# A nanobody against a conjugal transfer protein

An arginine sits in one loop of the target, directly after a cysteine-proline-lysine-cysteine stretch, where it offers a binder a positive charge, a long hydrocarbon stalk and a polar backbone. The loop belongs to a conjugal transfer protein from an Anaerolineae bacterium, and the sequence used here may be a single domain of that protein.

Target sequence: MYSTKCSSCSQPITLKTEEIREAVAEAEAQNFTHYQMPCPKCRRPVKIPVKLLKLKLPRQTSEPASEPGSESK

Starting nanobody, 120 residues: QVQLQESGGGLVQPGGSLRLSCAASGSISDNSQMGWYRQTPGNQRELVATIFSDGSAQYADSLKGRFTISRENAENTVYLQMNSLKPEDTAIYYCKYMSVDDHGELYSYWGQGTQVTVSS

Computed backbone of the complex, before any changes:
């Protein structure tokens, strides 16, 4: 989960892990350095550095981790 | 709570132009992101363009300026002008509406899609 505030109006904004993953995938596919999303109060987009979003992903390793408490060959 | 109605798709010759429209209705926010994505059979949906309520826009890097997104806020409608169309642009084009509510939660809605076919 990633939480931030709009720089103009301090409106809290929260992205769930699924939304973070989609945002990173889209931004990386397009070589964007920042993900943009709407603010409910401001007409300006909220800009979030993609590097910060990537820190919140459970898949920061080179490949997916095994399921908790188990390991397969 | 948001319904999206795409229109403007169809068959067009290579080199031609087409203008897509998407009207949003229902619980519309004054501040939203609207946009267009496209999908070909067997492939993932890809970004085409997005635009915010203030008119700022983002485009897929690969489009090289052939497409222009615009919006008419009074009608909650987004447009995609597609010029110099190529057979590679053949896809189902989906409208997306995204907003954040007063509690900071993101929500998204997708249209049913409109077919664009570029062929002689």
């Amino acid at each position: 989960m990633y939480s931030t505030k709009c720089s103009s109006c301090s409106q809290p904004i929260t992205l769930k892990t699924e939304e973070i993953r989609e945002a990173v995938a889209e931004a990386e596919a397009q070589n964007f350095t920042h993900y943009q999303m709407p603010c409910p109060k401001c007409r300006r987009p909220v800009k979030i550095p993609v590097k910060l979003l990537k820190l919140k992903l459970p898949r920061q390793t080179s490949e997916p981790a095994s399921e908790p408490g188990s390991e397969s060959k | 709570q948001v319904q999206l109605q795409e229109s403007g798709g169809g068959l067009v010759q290579p080199g031609g132009s087409l203008r897509l429209s998407c009207a949003a209705s229902g619980s519309i926010s004054d501040n939203s992101q609207m946009g267009w994505y496209r999908q070909t059979p067997g492939n993932q949906r890809e970004l085409v363009a997005t635009i915010f309520s203030d008119g700022s826009a983002q485009y897929a890097d690969s489009l090289k300026g052939r497409f222009t997104i615009s919006r008419e806020n009074a009608e909650n409608t987004v447009y995609l002008q597609m010029n110099s169309l190529k057979p590679e642009d053949t896809a189902i084009y989906y409208c997306k509406y995204m907003s954040v509510d007063d509690h900071g939660e993101l929500y998204s809605y997708w249209g049913q899609g409109t077919q664009v076919t570029v062929s002689s």

Residues are numbered sequentially along each chain, not by an antibody scheme. All structures and outcomes were computed, and none was confirmed by experiment.

In the starting model, the nanobody's N31, in CDR1, hydrogen-bonded to the target backbone from P40 to R43, the arginine just described. In CDR2, F52 lay against target Q36, M37, P38 and P45. CDR3 reached target T14, E19 and the surface around P38, while framework residues Y37 and L47 met the target helix at E26. Each round changed the reference, meaning the best design up to that point, and was compared with it.

## Round 1: F52W and L106R

Together, F52W in CDR2 and L106R in CDR3 were strongly disfavored by the calculation. The binder's F52 had rested on target Q36, M37, P38 and P45, and its L106 on target E19 and M37. The variant could not be placed reliably on the target. A larger ring may have crowded the first surface, or a charge may have suited the methionine poorly, but the two effects could not be separated.

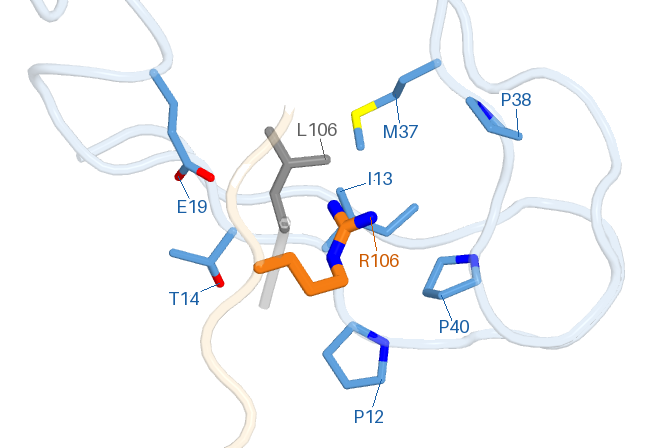
L106R near target T14, E19, M37 and P38, with the old side chain gray, the new one orange and the target's residues blue. Dashes in these pictures mark polar contacts in a single prediction; the text follows the consensus of the predictions, so the two can differ.

## Round 2: D54N

The CDR2 change D54N was predicted to be neutral, and the reference stayed. Asparagine lay against target R43 as aspartate had, although the binder's N31 lost its hydrogen bond to the target's K41 backbone and its contact with C42. An acid beside an arginine looks like a natural pairing, yet removing the charge cost nothing clear, which suggested that it contributed little.

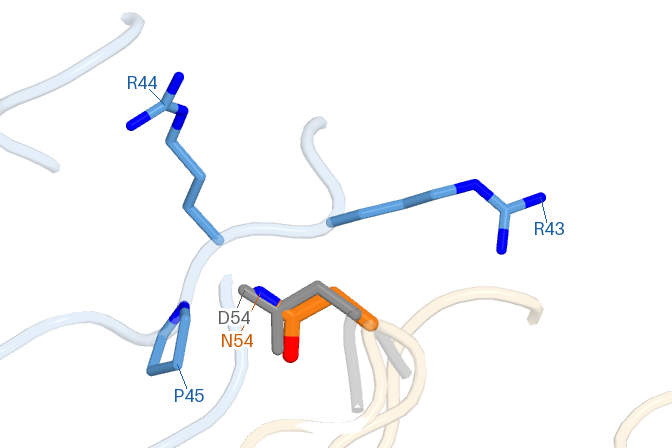
D54N beside target R43, R44 and P45.

## Round 3: F52Y

With F52Y, predicted affinity fell sharply. The model no longer settled on a binding arrangement. Tyrosine adds only a hydroxyl to phenylalanine, so the likely difficulty was fitting that polar group into the largely nonpolar surroundings of target M37, P38 and P45.

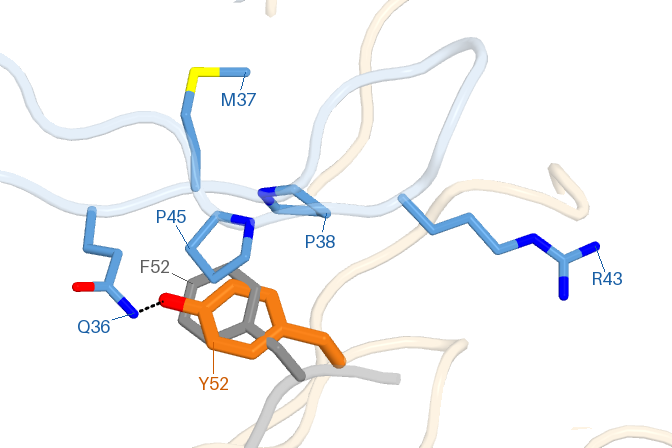
F52Y among target Q36, M37, P38 and P45.

## Round 4: S32N and D102R

Combining S32N in CDR1 with D102R in CDR3 left the design about level by the score, and neither change was kept. Binder position 32 only grazed target P38, as serine or as asparagine. The binder's D102 had no consistent partner, and arginine there merely brushed target Q11. Lying at the rim probably explained why even a charge reversal was tolerated.

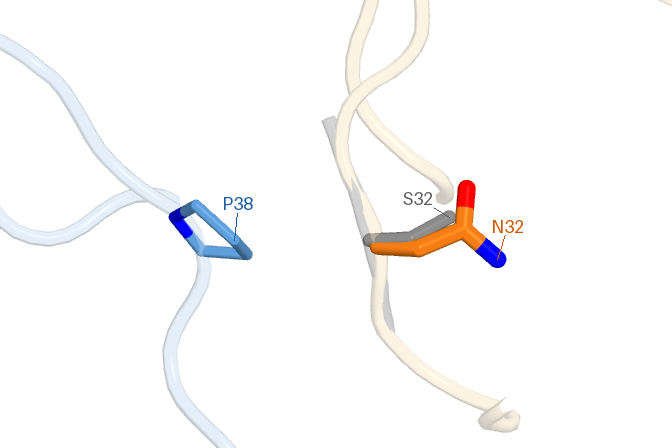
S32N next to target P38.

## Round 5: N31D

N31D, in CDR1, was predicted to be severely damaging. The asparagine had hydrogen-bonded to the backbone of target P40, K41, C42 and R43, and with aspartate no dependable complex emerged. The two side chains have nearly the same shape, but an amide can donate hydrogen bonds to backbone carbonyls and a carboxylate cannot. Loss of that donor was the most plausible cause.

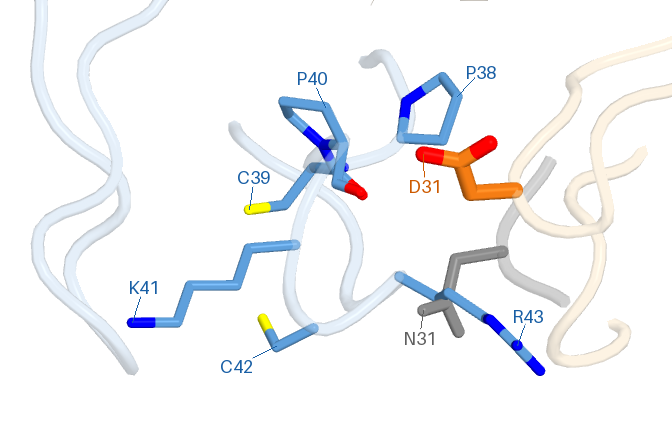
N31D at the target loop, including P40, K41, C42 and R43.

## Round 6: S32W

The design with S32W was inferior by the score. Serine at this CDR1 position had made only glancing contact with target P38, and the tryptophan variant had no well-defined placement. Since asparagine had been tolerated in round 4, the position seemed to accept a modest side chain but not a bulky one, perhaps because bulk disturbed the neighboring binder N31.

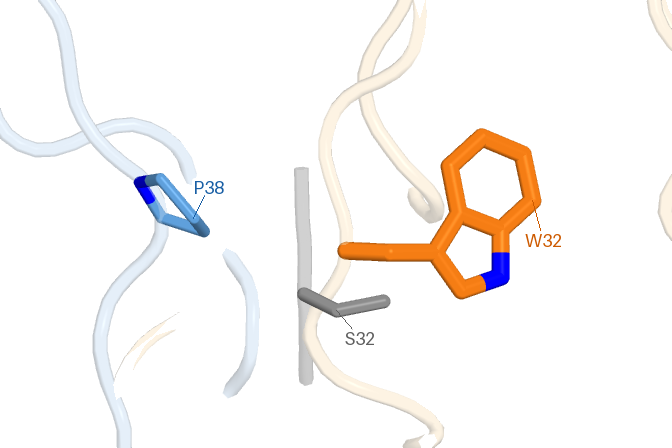
S32W next to target P38.

## Round 7: Q58R and S99L

Predicted affinity rose with Q58R in CDR2 and S99L in CDR3, and this design became the reference. Arginine kept glutamine's packing against target F32 and Q36 and added a hydrogen bond to the backbone of target H34, a task suited to its length and donor-rich tip. Leucine, like the serine before it, only skimmed target P38.

Elsewhere, the binder's V100 gained contact with target I13, and its N31 lost the hydrogen bond to target C42. The arginine offered the more visible explanation for the gain, but neither change was tested alone.

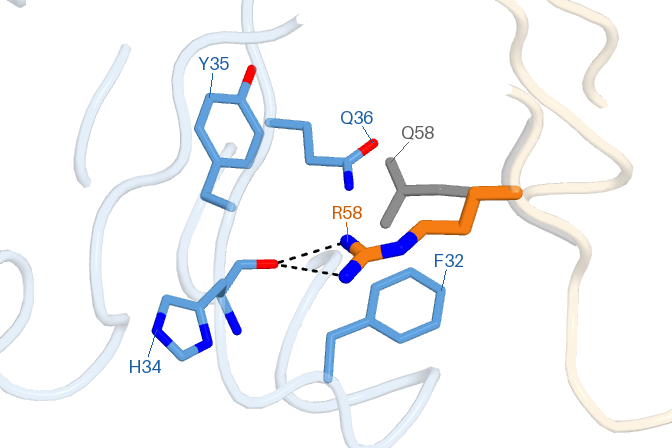
Q58R with target F32, H34, Y35 and Q36.

## Round 8: F52Y

F52Y, now in the reference carrying R58 and L99, was again heavily disfavored by the calculation. Phenylalanine had still covered target Q36, M37, P38 and P45, and tyrosine again left the complex uncertain. The gains of round 7 evidently did not offset the added hydroxyl.

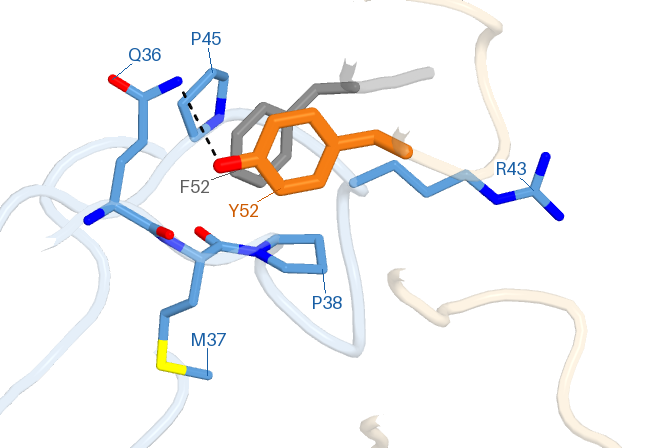
F52Y with target Q36, M37, P38, R43 and P45.

## Round 9: S53Y and D102G

The pair S53Y, in CDR2, and D102G, in CDR3, was predicted to be deleterious. The binder's S53 had touched target R43 and hydrogen-bonded to it through its own backbone. Tyrosine kept the contact but not the bond, while position 102 stayed at the fringe of target Q11. Binder N31 also lost contact with target C42, and binder V100 with target I13. The large ring may have shifted the binder, though extra flexibility from glycine could have contributed.

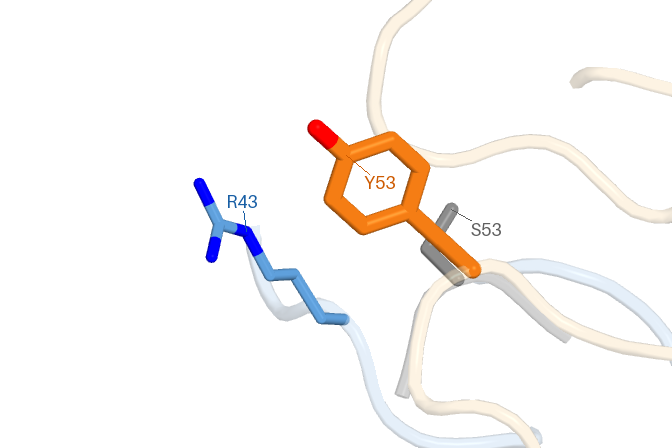
S53Y beside target R43.

## Round 10: N31G and L99D

Predicted affinity dropped steeply when N31G and L99D were made together, and no trustworthy complex remained. Glycine removed the side chain that had bonded to the backbone of target P40, K41 and R43. Aspartate put a charge where leucine had lightly touched target P38. Round 5 made the missing amide a reasonable suspect, without clearing the aspartate.

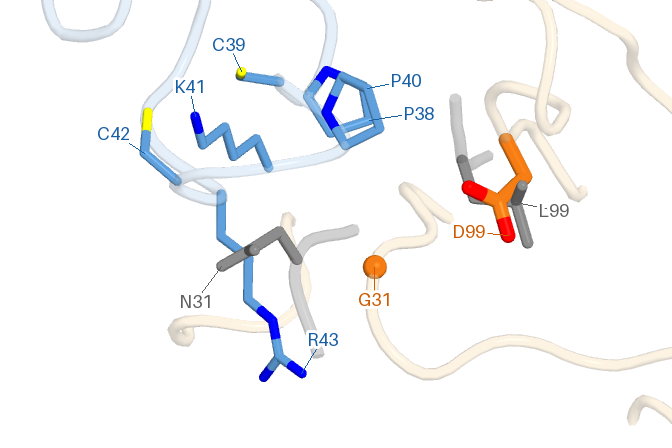
N31G and L99D with the target stretch from P38 to R43.

## Round 11: R58Y and G104L

A design carrying R58Y and G104L was far inferior by the score. Its position on the target was unresolved. The binder's R58 had lain on target F32 and Q36 and bonded to the H34 backbone, an arrangement that a rigid tyrosine might not reproduce. In CDR3, G104 had paired backbone to backbone with target T14, and leucine may have obstructed that close approach. Either could have caused the loss.

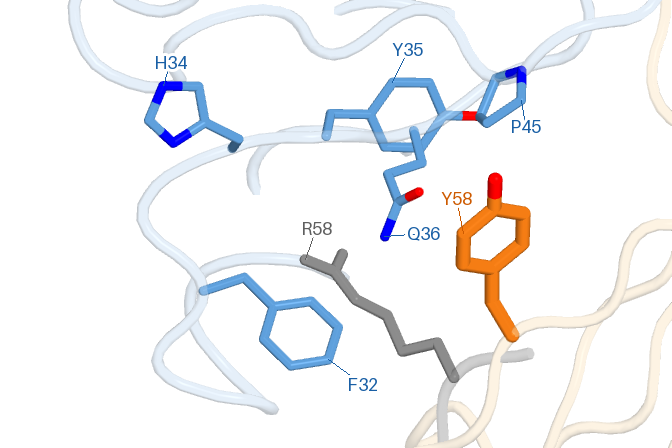
R58Y near target F32, H34, Y35 and Q36.

## Round 12: N31M and D54Y

The calculation strongly disfavored N31M with D54Y, and it gave no reliable binding geometry. Methionine lacked the amide with which the binder's N31 had engaged the target loop. In this reference, the binder's D54 had shared a backbone hydrogen bond with target R43 and packed against R43 and R44, a fit that tyrosine may have crowded. Both changes faced the same loop, so their shares were unknown.

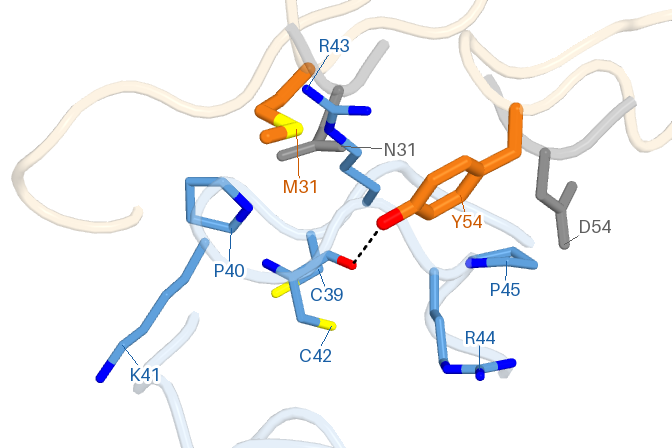
N31M and D54Y along the target loop from C39 to P45.

## Round 13: N31V and F52G

N31V together with F52G was predicted to be highly deleterious. No convincing complex was found. Valine could not supply side-chain hydrogen bonds to the backbone of target P40, K41 and R43, and glycine left no ring to cover target M37, P38 and P45. Removing both interactions at once said little about either individually.

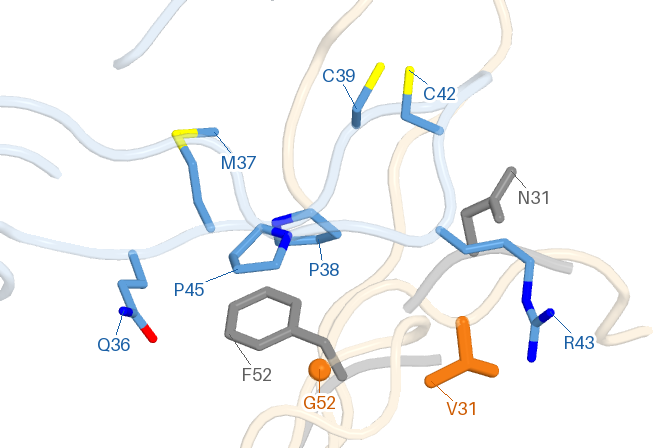
N31V and F52G near target M37, P38, C42, R43 and P45, with the variant laid onto the earlier design's pose.

## Round 14: S53A and Y107R

The combination of S53A in CDR2 and Y107R in CDR3 was predicted to be beneficial, and it replaced the reference. Alanine still touched target R43, although the backbone hydrogen bond seen with serine was absent from this model. Neither tyrosine nor arginine at binder position 107 had a persistent target partner. The binder's L106 gained contact with target P38, while its M98 lost target M37 and its V100 lost target I13. These contacts did not explain the gain or assign it to either change.

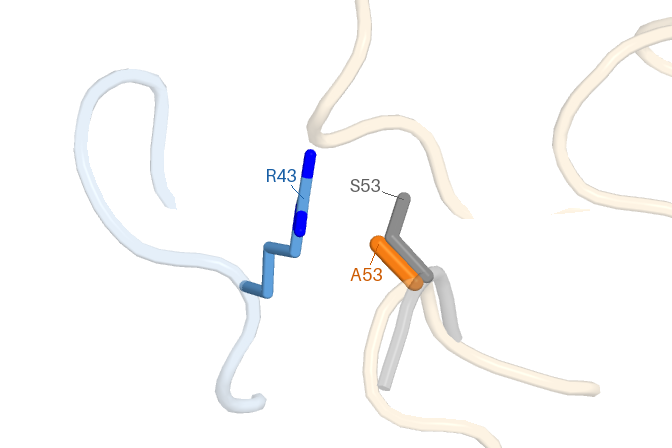
S53A beside target R43.

## Round 15: A53Y

Predicted affinity fell with A53Y. Tyrosine packed on target R43 as alanine had, but its surroundings shifted. The binder's D30 gained a salt bridge to target R43 and its S56 reached target P45, whereas its N31 lost the hydrogen bond to target K41 and the contact with C42. This round isolated the tyrosine first seen in round 9. In both, N31 slipped away from target C42, suggesting that bulk at position 53 loosened the hold on the loop.

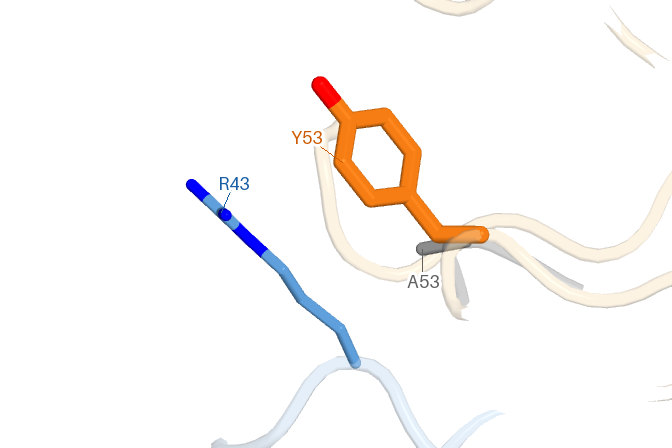
A53Y beside target R43.

## Round 16: F52Y and E105K

Making F52Y alongside E105K, in CDR3, gave a design inferior by the score. This time the tyrosine variant could be placed: its ring retained target Q36 and P45 but lost M37 and P38, consistent with the poor fit inferred earlier. The binder's E105 had formed a salt bridge with target K16, and lysine, carrying the same charge as that partner, found no stable contact. A new hydrogen bond from the backbone of binder D30 to target R43 did not make up the difference, and neither change could be blamed alone.

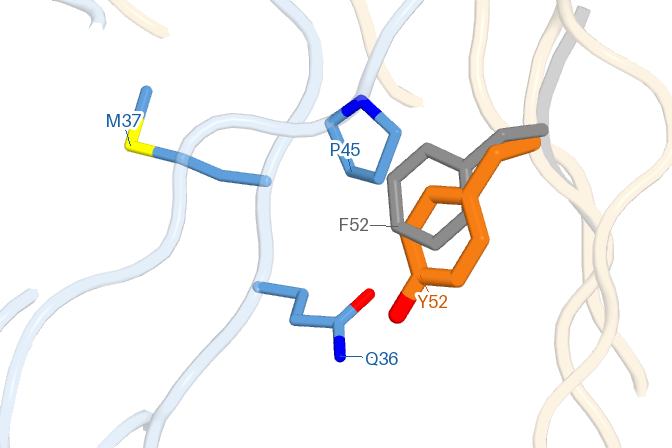
F52Y with target Q36, M37 and P45, the old binder laid onto the new pose.

## Round 17: E105I

E105I was favored by the calculation and was carried into a new reference. Isoleucine gave up the salt bridge with target K16 and packed against that residue instead. The binder's L106 gained a backbone-to-backbone hydrogen bond with target T14, its V100 regained target I13, and its L47 regained target E26.

Lysine has a hydrocarbon stalk that can meet a nonpolar partner, and exposed salt bridges often contribute little because water competes for both charges. Isoleucine also favors extended backbone conformations, so it may have helped CDR3 lie along the target strand.

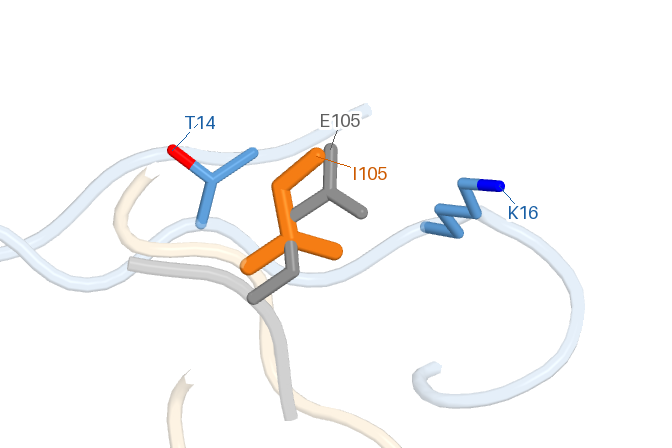
E105I with target T14 and K16.

## Round 18: N31W

N31W was predicted to be damaging, and the reference stood. Asparagine had bonded to the backbone of target P40 and K41 and packed against P40, K41 and C42. Tryptophan lay on target P40 and R43 without making those hydrogen bonds. The complex held together in the model, but ring packing apparently did not replace what the amide had provided.

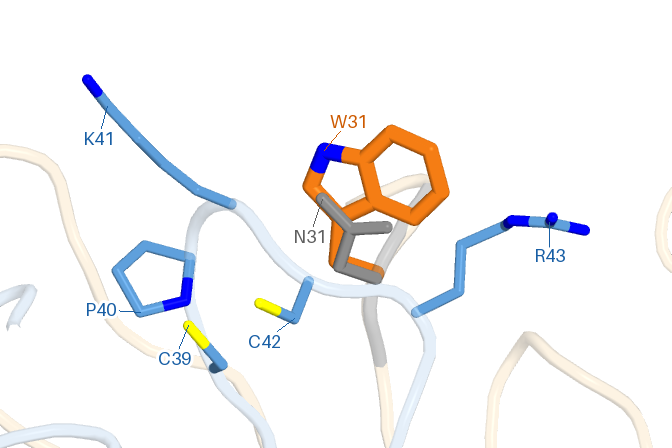
N31W at the target loop from C39 to R43.

## The final design

The best design overall came from round 17 and carried S53A, Q58R, S99L, E105I and Y107R. It was far superior to the starting nanobody by the score, and its interface was predicted with confidence.

Final nanobody: QVQLQESGGGLVQPGGSLRLSCAASGSISDNSQMGWYRQTPGNQRELVATIFADGSARYADSLKGRFTISRENAENTVYLQMNSLKPEDTAIYYCKYMLVDDHGILRSYWGQGTQVTVSS

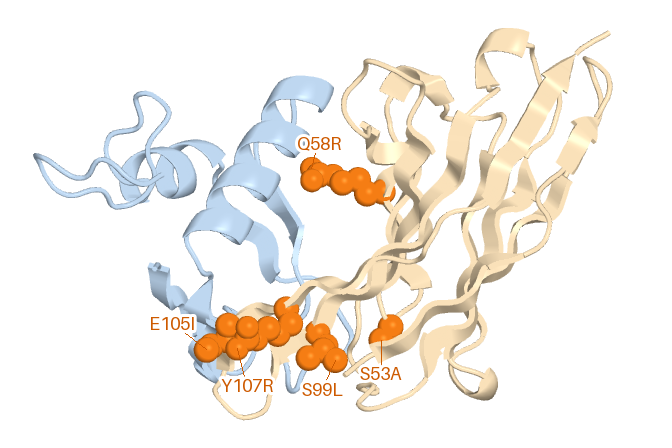
The whole final complex, with the target pale blue, the binder pale orange and the side chains that differ from the start as orange spheres.

## What this target wants from a binder

The predictions favored asparagine at binder position 31, bonding to the target backbone around P40 and K41, and phenylalanine at 52, covering target Q36, M37, P38 and P45. Every design that replaced either was disfavored, even with the near relatives aspartate and tyrosine.

Beside target R43, the calculation preferred a small residue at binder position 53 and accepted aspartate or asparagine at 54. Arginine at 58 reached the target's H34 backbone, though its benefit was seen only together with L99. In CDR3, isoleucine at 105 was preferred over glutamate against target K16, with binder G104 and L106 pairing with the T14 backbone. The framework contacts of binder Y37, L47 and D61 with the target helix at E26 and Q30 were present in the final model, but those positions were never varied.

The predictions argued against bulky rings at binder positions 32 and 53, and against giving up the amide at 31 or altering the ring at 52. They also gave little reason to pursue charge pairing for its own sake: around target K16 and R43, close packing and backbone hydrogen bonds appeared to matter more.